Shaping a nanobody to fit a DUF3237 protein

A phenylalanine sits on one strand of our target, a DUF3237 domain-containing protein from Oscillospiraceae, offering a binder an aromatic ring to lean on. The site around it mixes greasy and charged side chains across several strands and loops. Every structure and every gain or loss in binding described here is computed, with no measurement to back it up.

The target: MTELIVTINVTTYDAYMFDSENSRVVMIPFSGVAEGNYFAGKTIADGIDTQITAGGSFTLSARYMLEGTDRSGEKCRLFIENNGTSLDNCVPKIYTDSKELAFLESARLTADVECVANGVVVRIYMHS

The starting nanobody: EVQLVESGGGLVQAGGSLRLSCVASGIKVSKLNIAWYRQPPGNERDWVATIIGASTIYADSVKGRFTVSRDNAKNTLYLQMNSLEPEDTATYYCWDISRNIWGQGTLVTVSS

Co-folded model of the target and the binder:
Amino acid sequence: MTELIVTINVTTYDAYMFDSENSRVVMIPFSGVAEGNYFAGKTIADGIDTQITAGGSFTLSARYMLEGTDRSGEKCRLFIENNGTSLDNCVPKIYTDSKELAFLESARLTADVECVANGVVVRIYMHS
Amino acid sequence: EVQLVESGGGLVQAGGSLRLSCVASGIKVSKLNIAWYRQPPGNERDWVATIIGASTIYADSVKGRFTVSRDNAKNTLYLQMNSLEPEDTATYYCWDISRNIWGQGTLVTVSS
Repeated sequence: MTELIVTINVTTYDAYMFDSENSRVVMIPFSGVAEGNYFAGKTIADGIDTQITAGGSFTLSARYMLEGTDRSGEKCRLFIENNGTSLDNCVPKIYTDSKELAFLESARLTADVECVANGVVVRIYMHS
Repeated sequence: EVQLVESGGGLVQAGGSLRLSCVASGIKVSKLNIAWYRQPPGNERDWVATIIGASTIYADSVKGRFTVSRDNAKNTLYLQMNSLEPEDTATYYCWDISRNIWGQGTLVTVSS
């Protein structure tokens, strides 16, 4: 059973990078607007997506906090850490101060990340 | 199997323009972070440009002259090269950053 939890429309800003003999590091600031049946809100500060190529491998890690409302109408925050080895192989973790959304902290989640003309769309799914 | 195929290289006069293509198969370009590299004759590969999401980053030597873009409908990434100089002569490669997959390259020769 797969259920869409939230869709996040991401706007990325100017990236920062270096490329050396040993590593490539890219740091990408972004903001996001979340929508969905469980939560709607937006980032409270720029998130950071850090992508590192080193030792023959690639990883990405994005960390961001959103503020919005849960299904009960209560104001809450989500902190999301999305880690992956490619845009189609990402495992997010969600932390929250919402009692209604607390189940997400132990849920089995995946994230689908898709590049679009004006940004990135992230879709987070729960699996049961 | 993910594959990248570059095309659009050729001989062009200094001051001219070319558009290179990087066609993906086995994956949607919307799922790729891509860098363009070039290898001048007898030299190491040099980074040219990167596209991650909608964000683009350019080497100083090409900034303002080259533009990368993503066309999801054609499953293709482009490198538009304007105001070409003889120093831009190189084999150009696209590189799937996360999978460490390179295309075969396409040769660009800029004559004076």

Numbering runs sequentially along each chain, without an antibody scheme. At the start, the nanobody's CDR1 lies against the target strand from Asp112 to Cys115, its CDR2 reaches the loops around Thr12 and Asn118, and its CDR3 meets Phe58 and Asp88. Each mutant is built on, and compared with, the best nanobody so far, which we call the working design. All mutations are in the nanobody.

Problem: Is the S55K, R99K mutant predicted to bind the target more strongly?

Solution: No, it appears to bind more weakly. In CDR2, Ser55 hydrogen bonds to the target's Thr12 and the backbone of Tyr13, while lysine only rests against them. In CDR3, Lys99 keeps arginine's salt bridge to the target's Asp88. Either mutation could be responsible, and both are dropped.

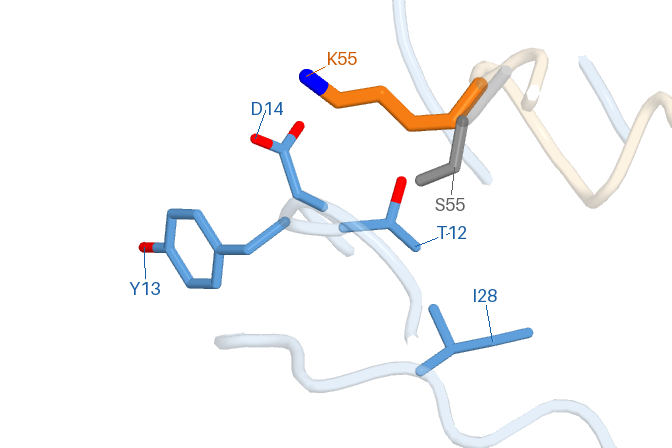
S55K beside the target's Thr12, Tyr13 and Asp14, with the old side chain gray, the new one orange and target residues blue. Here and below, any dashes link polar atoms that lie close in one sampled model; the description keeps to bonds found in a majority of the models.

Problem: Could you check whether G53A with S55V gives the target a stronger partner?

Solution: Yes, a stronger one is predicted. In CDR2, Gly53 hardly reaches the target, whereas Ala53 makes a backbone hydrogen bond to its Thr12. Val55 trades serine's hydrogen bonds for packing on the target's Thr12, Asp14 and Ala15, so those bonds seem dispensable. Both mutations enter the working design, their shares of the credit unknown.

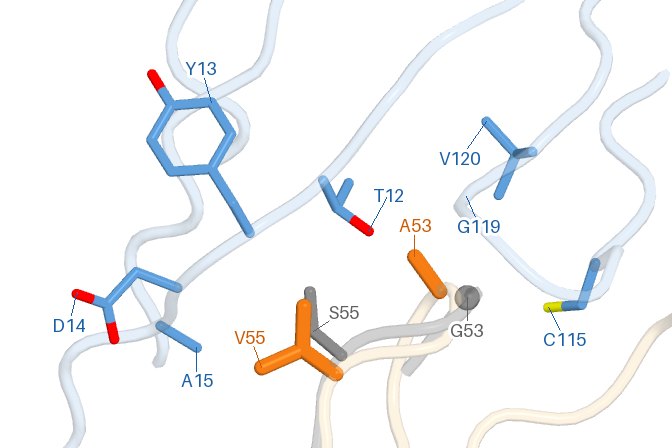
G53A and S55V with the target's Thr12 to Ala15, Cys115, Gly119 and Val120.

Problem: K31Y with I57W: keep or toss?

Solution: Toss; predicted binding is far worse. In CDR1, Lys31 had formed a salt bridge with the target's Asp112, and in CDR2, Ile57 had packed on its Ala15 and Met17. The mutant cannot be placed reliably on the target, so lost charge and added bulk are only suspects.

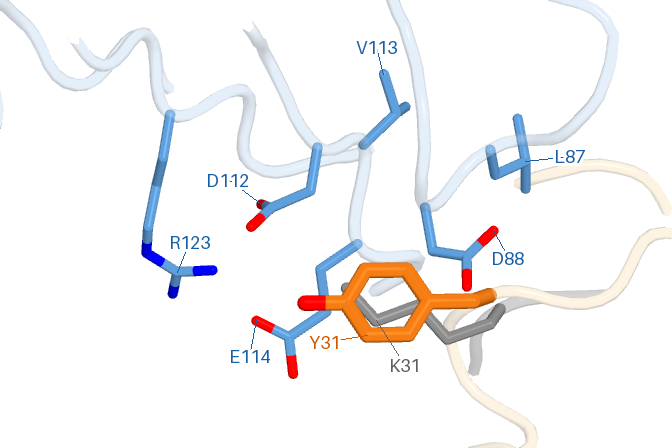
K31Y near the target's Asp112, Val113 and Glu114.

Problem: Is the S30W, S98P mutant expected to bind more strongly?

Solution: No, it appears weaker. Trp30 in CDR1 keeps serine's backbone hydrogen bond to the target's Cys115 and adds packing on Glu114. Pro98 in CDR3 touches the target's Phe58 and Ser86, as serine did. These contacts do not explain the decline, and neither mutation stays.

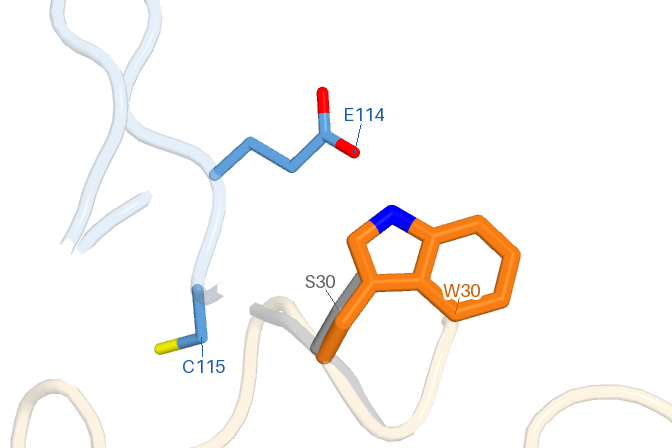
S30W beside the target's Glu114 and Cys115.

Problem: Does K31Q with A54H give the target a stronger partner?

Solution: No, the prediction is a weaker one, and we move on without it. Neutral Gln31 rests on the target's Glu114, losing lysine's salt bridge to Asp112 and hydrogen bond to the Val113 backbone. In CDR2, where Ala54 touched the target's Asn118, histidine adds hydrogen bonds to Thr12 and packing on Gly119. The lost charge may outweigh these gains.

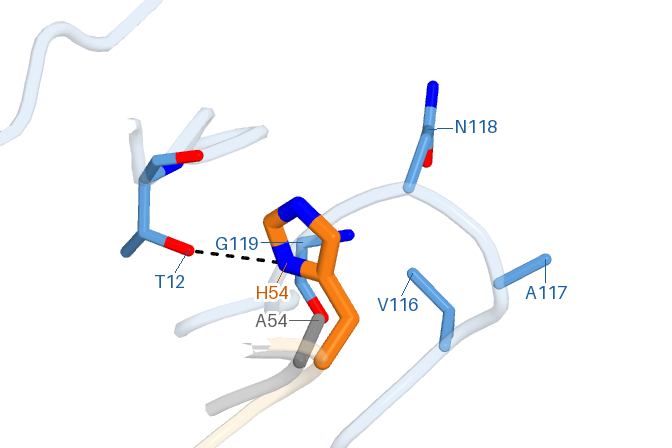
A54H among the target's Thr12, Asn118 and Gly119.

Problem: N33V: keep or toss?

Solution: Keep; predicted binding improves. In CDR1, Asn33 hydrogen bonds to the target's Gln51. Valine gives that up and packs on the target's Phe58 and Leu87. A small greasy side chain probably suits these neighbors better than an amide, which is costly to pull out of water. Val33 joins the working design.

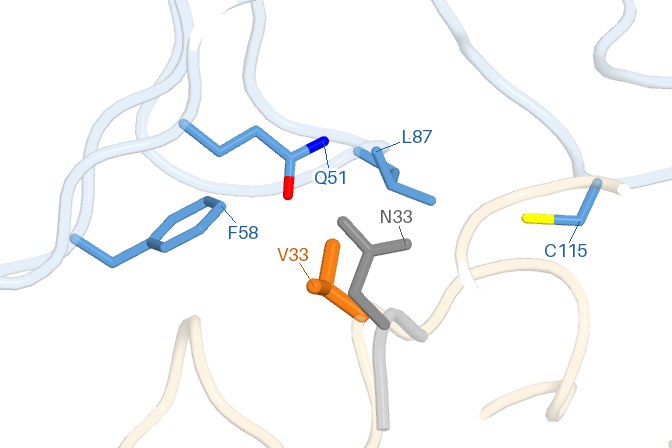
N33V with the target's Gln51, Phe58 and Leu87.

Problem: Is the T50A, A53R mutant predicted to bind more strongly?

Solution: No, it appears far weaker and is discarded. In CDR2, Ala50 cannot make threonine's hydrogen bond to the target's Arg24. Arg53 leaves alanine's spot against the target's Thr12 and Gly119, reaching a salt bridge with Asp49 and packing on Leu87 and Val120. Meanwhile the nanobody's Ser30 loses contact with the target's Glu114, hinting that the long arginine disturbs the fit.

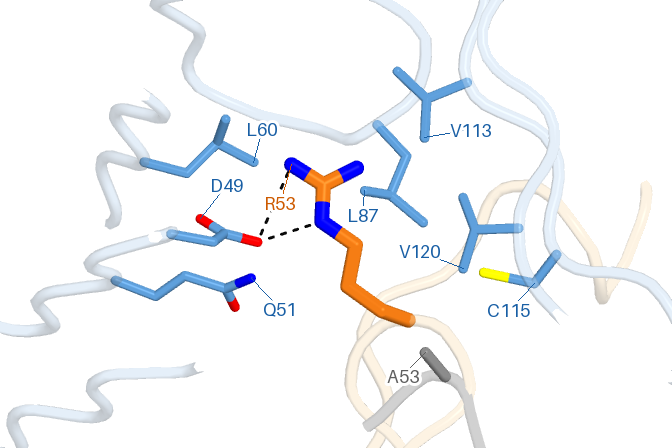
A53R among the target's Asp49, Leu87 and Val120.

Problem: Could you check whether I97E with S98W makes a stronger partner?

Solution: No, a much weaker one is predicted, so both go. In CDR3, Glu97 swaps isoleucine's packing on the target's Phe58 for a salt bridge to Arg24 and a hydrogen bond to Thr53. Trp98 extends serine's contacts to the target's Leu87, but the nanobody's Val33 comes off Phe58. The new polar bonds may not repay the disrupted packing around that ring.

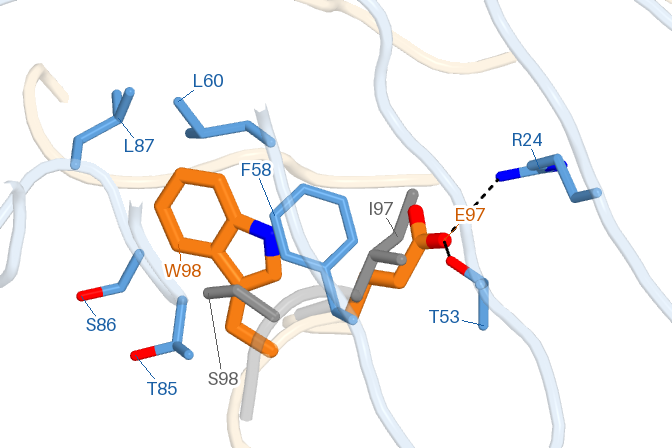
I97E and S98W with the target's Arg24, Thr53, Phe58, Ser86 and Leu87.

Problem: V55L: keep or toss?

Solution: Either; predicted binding is essentially unchanged. Leucine covers the target's Thr12, Tyr13 and Asp14 just as valine does in the working design, so its extra carbon seems to find nothing useful. Val55 stays.

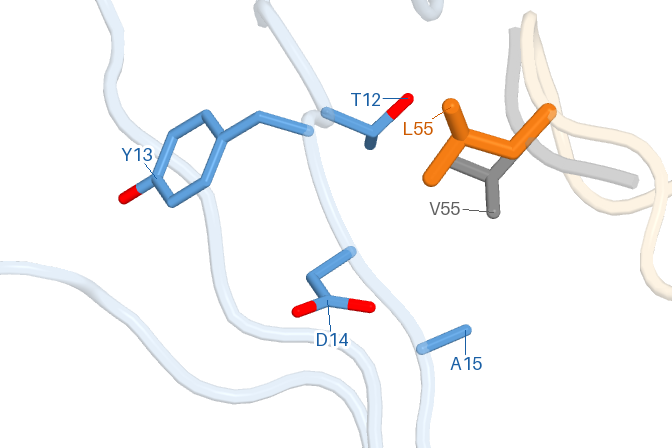
V55L against the target's Thr12, Tyr13 and Asp14.

Problem: Is the S30G, L32Y mutant expected to bind more strongly?

Solution: No, it appears much weaker and is set aside. Gly30 retains the backbone bond to the target's Cys115 but loses serine's packing and its hydrogen bond to Glu114. Tyr32, like leucine, only grazes the target. Glycine may loosen CDR1, or tyrosine may fit poorly within the nanobody itself.

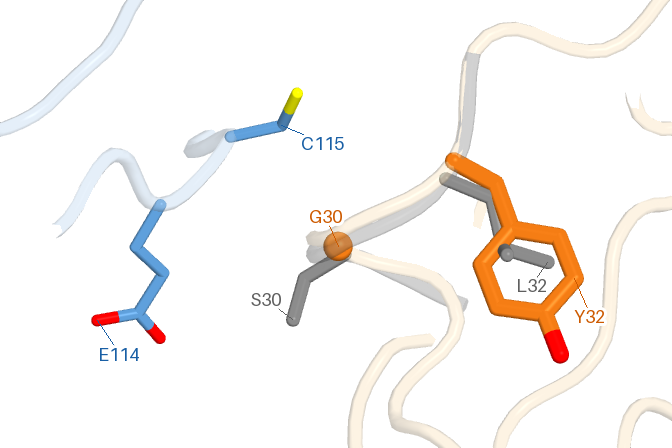
S30G and L32Y, shown with the target's Glu114 and Cys115.

Problem: Does K31P give the target a stronger partner?

Solution: No, a far weaker one is predicted, so lysine stays. Proline gives up the salt bridge to the target's Asp112 and the packing on Glu114, touching Leu87 and Asp88 instead. The nanobody's Ser30 also slips off Glu114. This lone mutation suggests that Lys31 matters, though proline's rigid backbone may add to the cost of losing the charge.

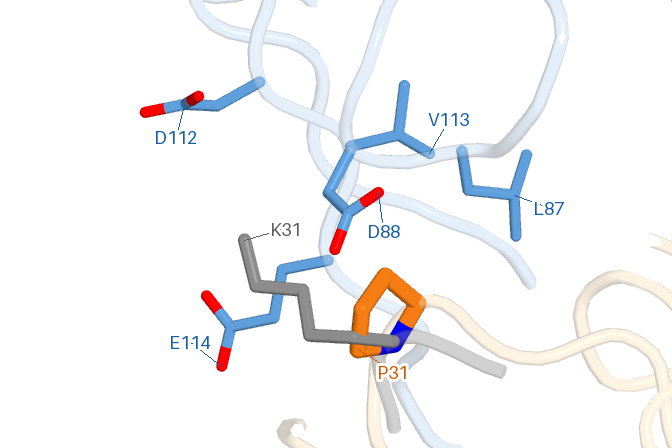
K31P with the target's Leu87, Asp88, Asp112 and Glu114.

Problem: I27K: keep or toss?

Solution: Either; computed binding is about the same. Ile27 in CDR1 just brushes the target's Asp88, and lysine forms a salt bridge with it. The nanobody's Arg99 already pairs with that aspartate, so another positive charge perhaps adds little. We retain Ile27.

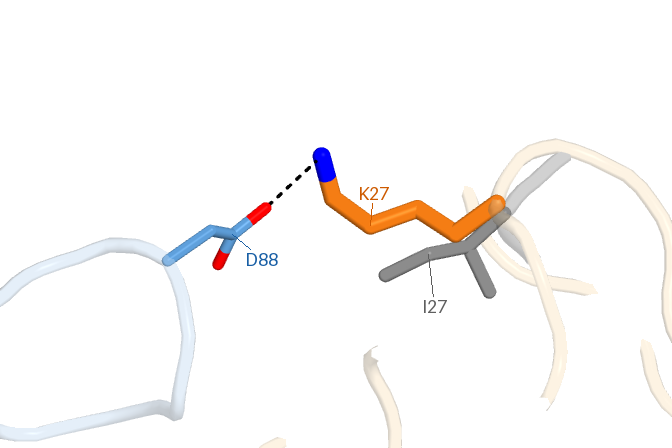
I27K beside the target's Asp88.

Problem: Is the K31W, A54Y mutant predicted to bind more strongly?

Solution: No, it appears far weaker, and neither mutation is kept. Trp31 lies against the target's acidic Asp88 and Glu114 without lysine's bridge to Asp112. Tyr54 spreads over the target's Thr12, Asn118 and Gly119 but loses alanine's backbone bond to Thr12. Large rings seem a poor exchange for these polar links.

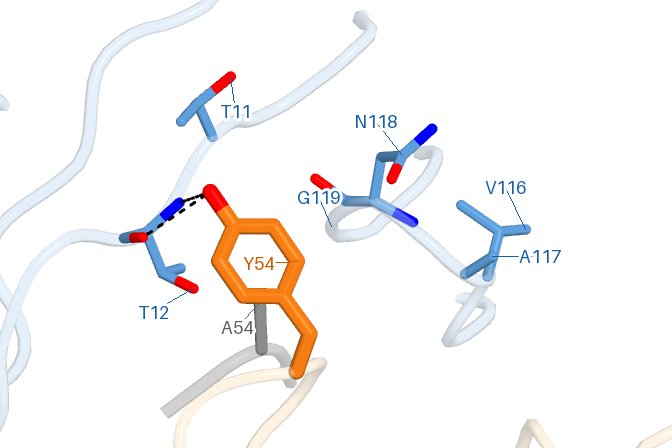
A54Y among the target's Thr12, Asn118 and Gly119.

Problem: Could you check whether V33D with I97R makes a stronger partner?

Solution: No, the modelled partner is weaker, so it is dropped. Asp33 largely loses valine's hold on the target's Phe58 and Leu87. Arg97 still packs on Phe58 and gains a hydrogen bond to the target's Gln51, but brings positive charge close to its Arg24. Both lost hydrophobic packing and repulsion could contribute.

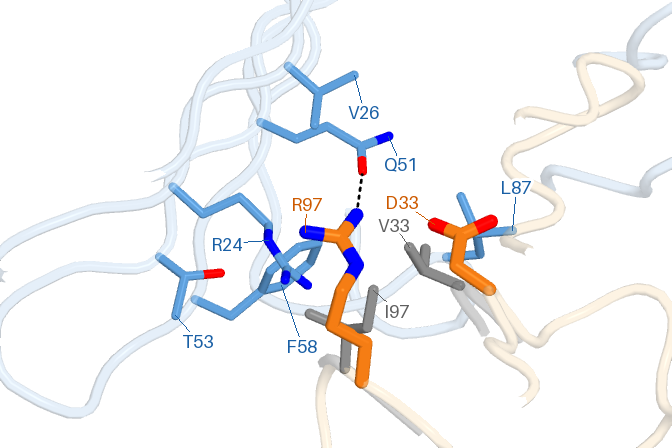
V33D and I97R with the target's Arg24, Gln51, Phe58 and Leu87.

Problem: I52N with R99K: keep or toss?

Solution: Toss; predicted binding worsens. Ile52 in CDR2 packs on the target's Val26 and Ile28. Asparagine loses Val26 and hydrogen bonds to the target's Gln51, while Lys99 preserves the bridge to Asp88. An amide on a greasy patch is a plausible cause, but R99K is never tested alone and cannot be cleared.

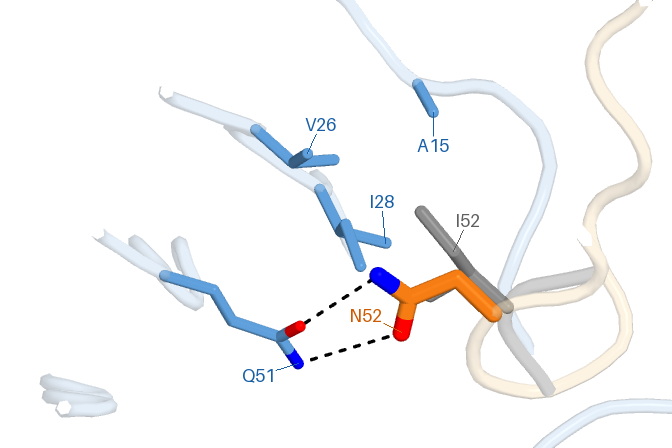
I52N near the target's Val26, Ile28 and Gln51.

Problem: Is the V55H, I97L mutant expected to bind more strongly?

Solution: No, it appears weaker, and the working design stands. His55 keeps valine's packing and adds hydrogen bonds to the target's Thr12, although the nanobody's Ala54 loses its own. Leu97 scarcely reaches the target's Phe58, where isoleucine packed, so the side chain's branching may matter.

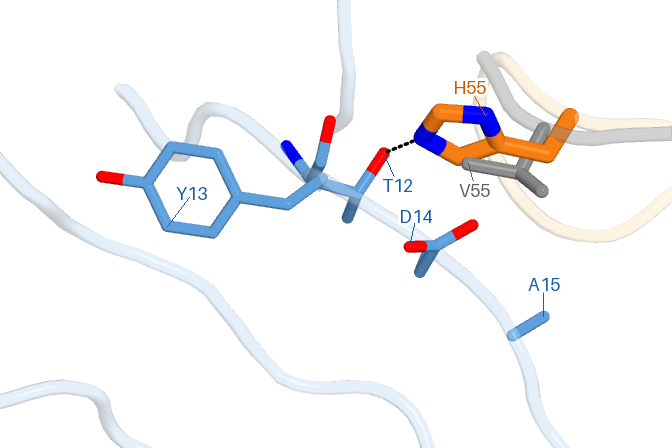
V55H against the target's Thr12, Tyr13 and Asp14.

Problem: Does A54N with I57L give the target a stronger partner?

Solution: Yes, a stronger one is predicted, and both are kept. Where alanine bonded to the target's Thr12 through its own backbone, Asn54 hydrogen bonds to that residue's side chain and backbone, still touching Asn118. Leu57 packs on the target's Ala15 and Met17 like isoleucine, and framework residues Tyr37 and Trp47 gain packing on the target's Asp19. Histidine at 54 made similar bonds in a weaker mutant, but alongside K31Q. Asparagine's bonds plausibly help, though leucine may share the credit.

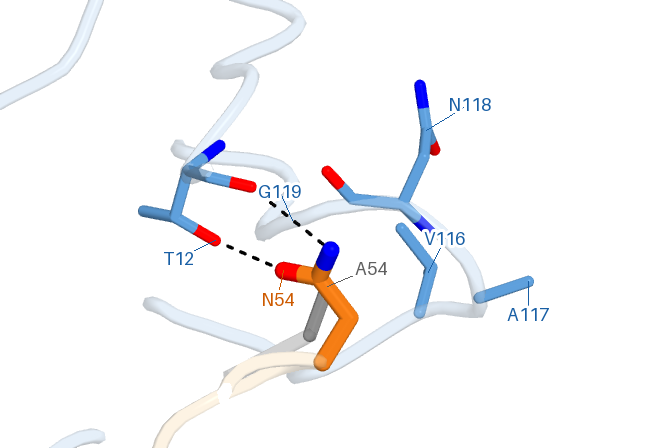
A54N with the target's Thr12, Asn118 and Gly119.

The best design overall carries N33V, G53A, A54N, S55V and I57L. It is predicted to bind far better than the start, with a confidently modelled interface.

Its sequence: EVQLVESGGGLVQAGGSLRLSCVASGIKVSKLVIAWYRQPPGNERDWVATIIANVTLYADSVKGRFTVSRDNAKNTLYLQMNSLEPEDTATYYCWDISRNIWGQGTLVTVSS

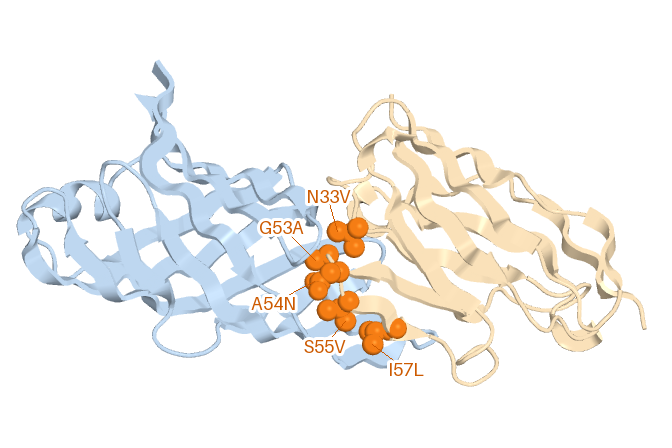
The final complex, with the target pale blue, the nanobody pale orange and side chains that differ from the start as orange spheres.

What does this target want? The predictions favor modest hydrophobic side chains on its greasy patches: the nanobody's Val33 on Phe58 and Leu87, Ile52 on Val26 and Ile28, and Leu57 on Ala15 and Met17. Along the target's Thr12 loop, they favor a small residue at nanobody position 53, asparagine at 54, and valine or leucine at 55. Isoleucine remains the choice at 97, ending up against the target's Arg24 and Thr53.

Among the nanobody's polar contacts, the predictions favor keeping Lys31 paired with the target's Asp112, Arg99 with Asp88, Ser30 with Glu114 and Cys115, and Thr50 with Arg24. Every mutant replacing Lys31 fares worse. So does every one adding an aromatic ring or putting a charge at 33, 53 or 97, although those changes all come in pairs. They are best avoided, even when they offer a new salt bridge.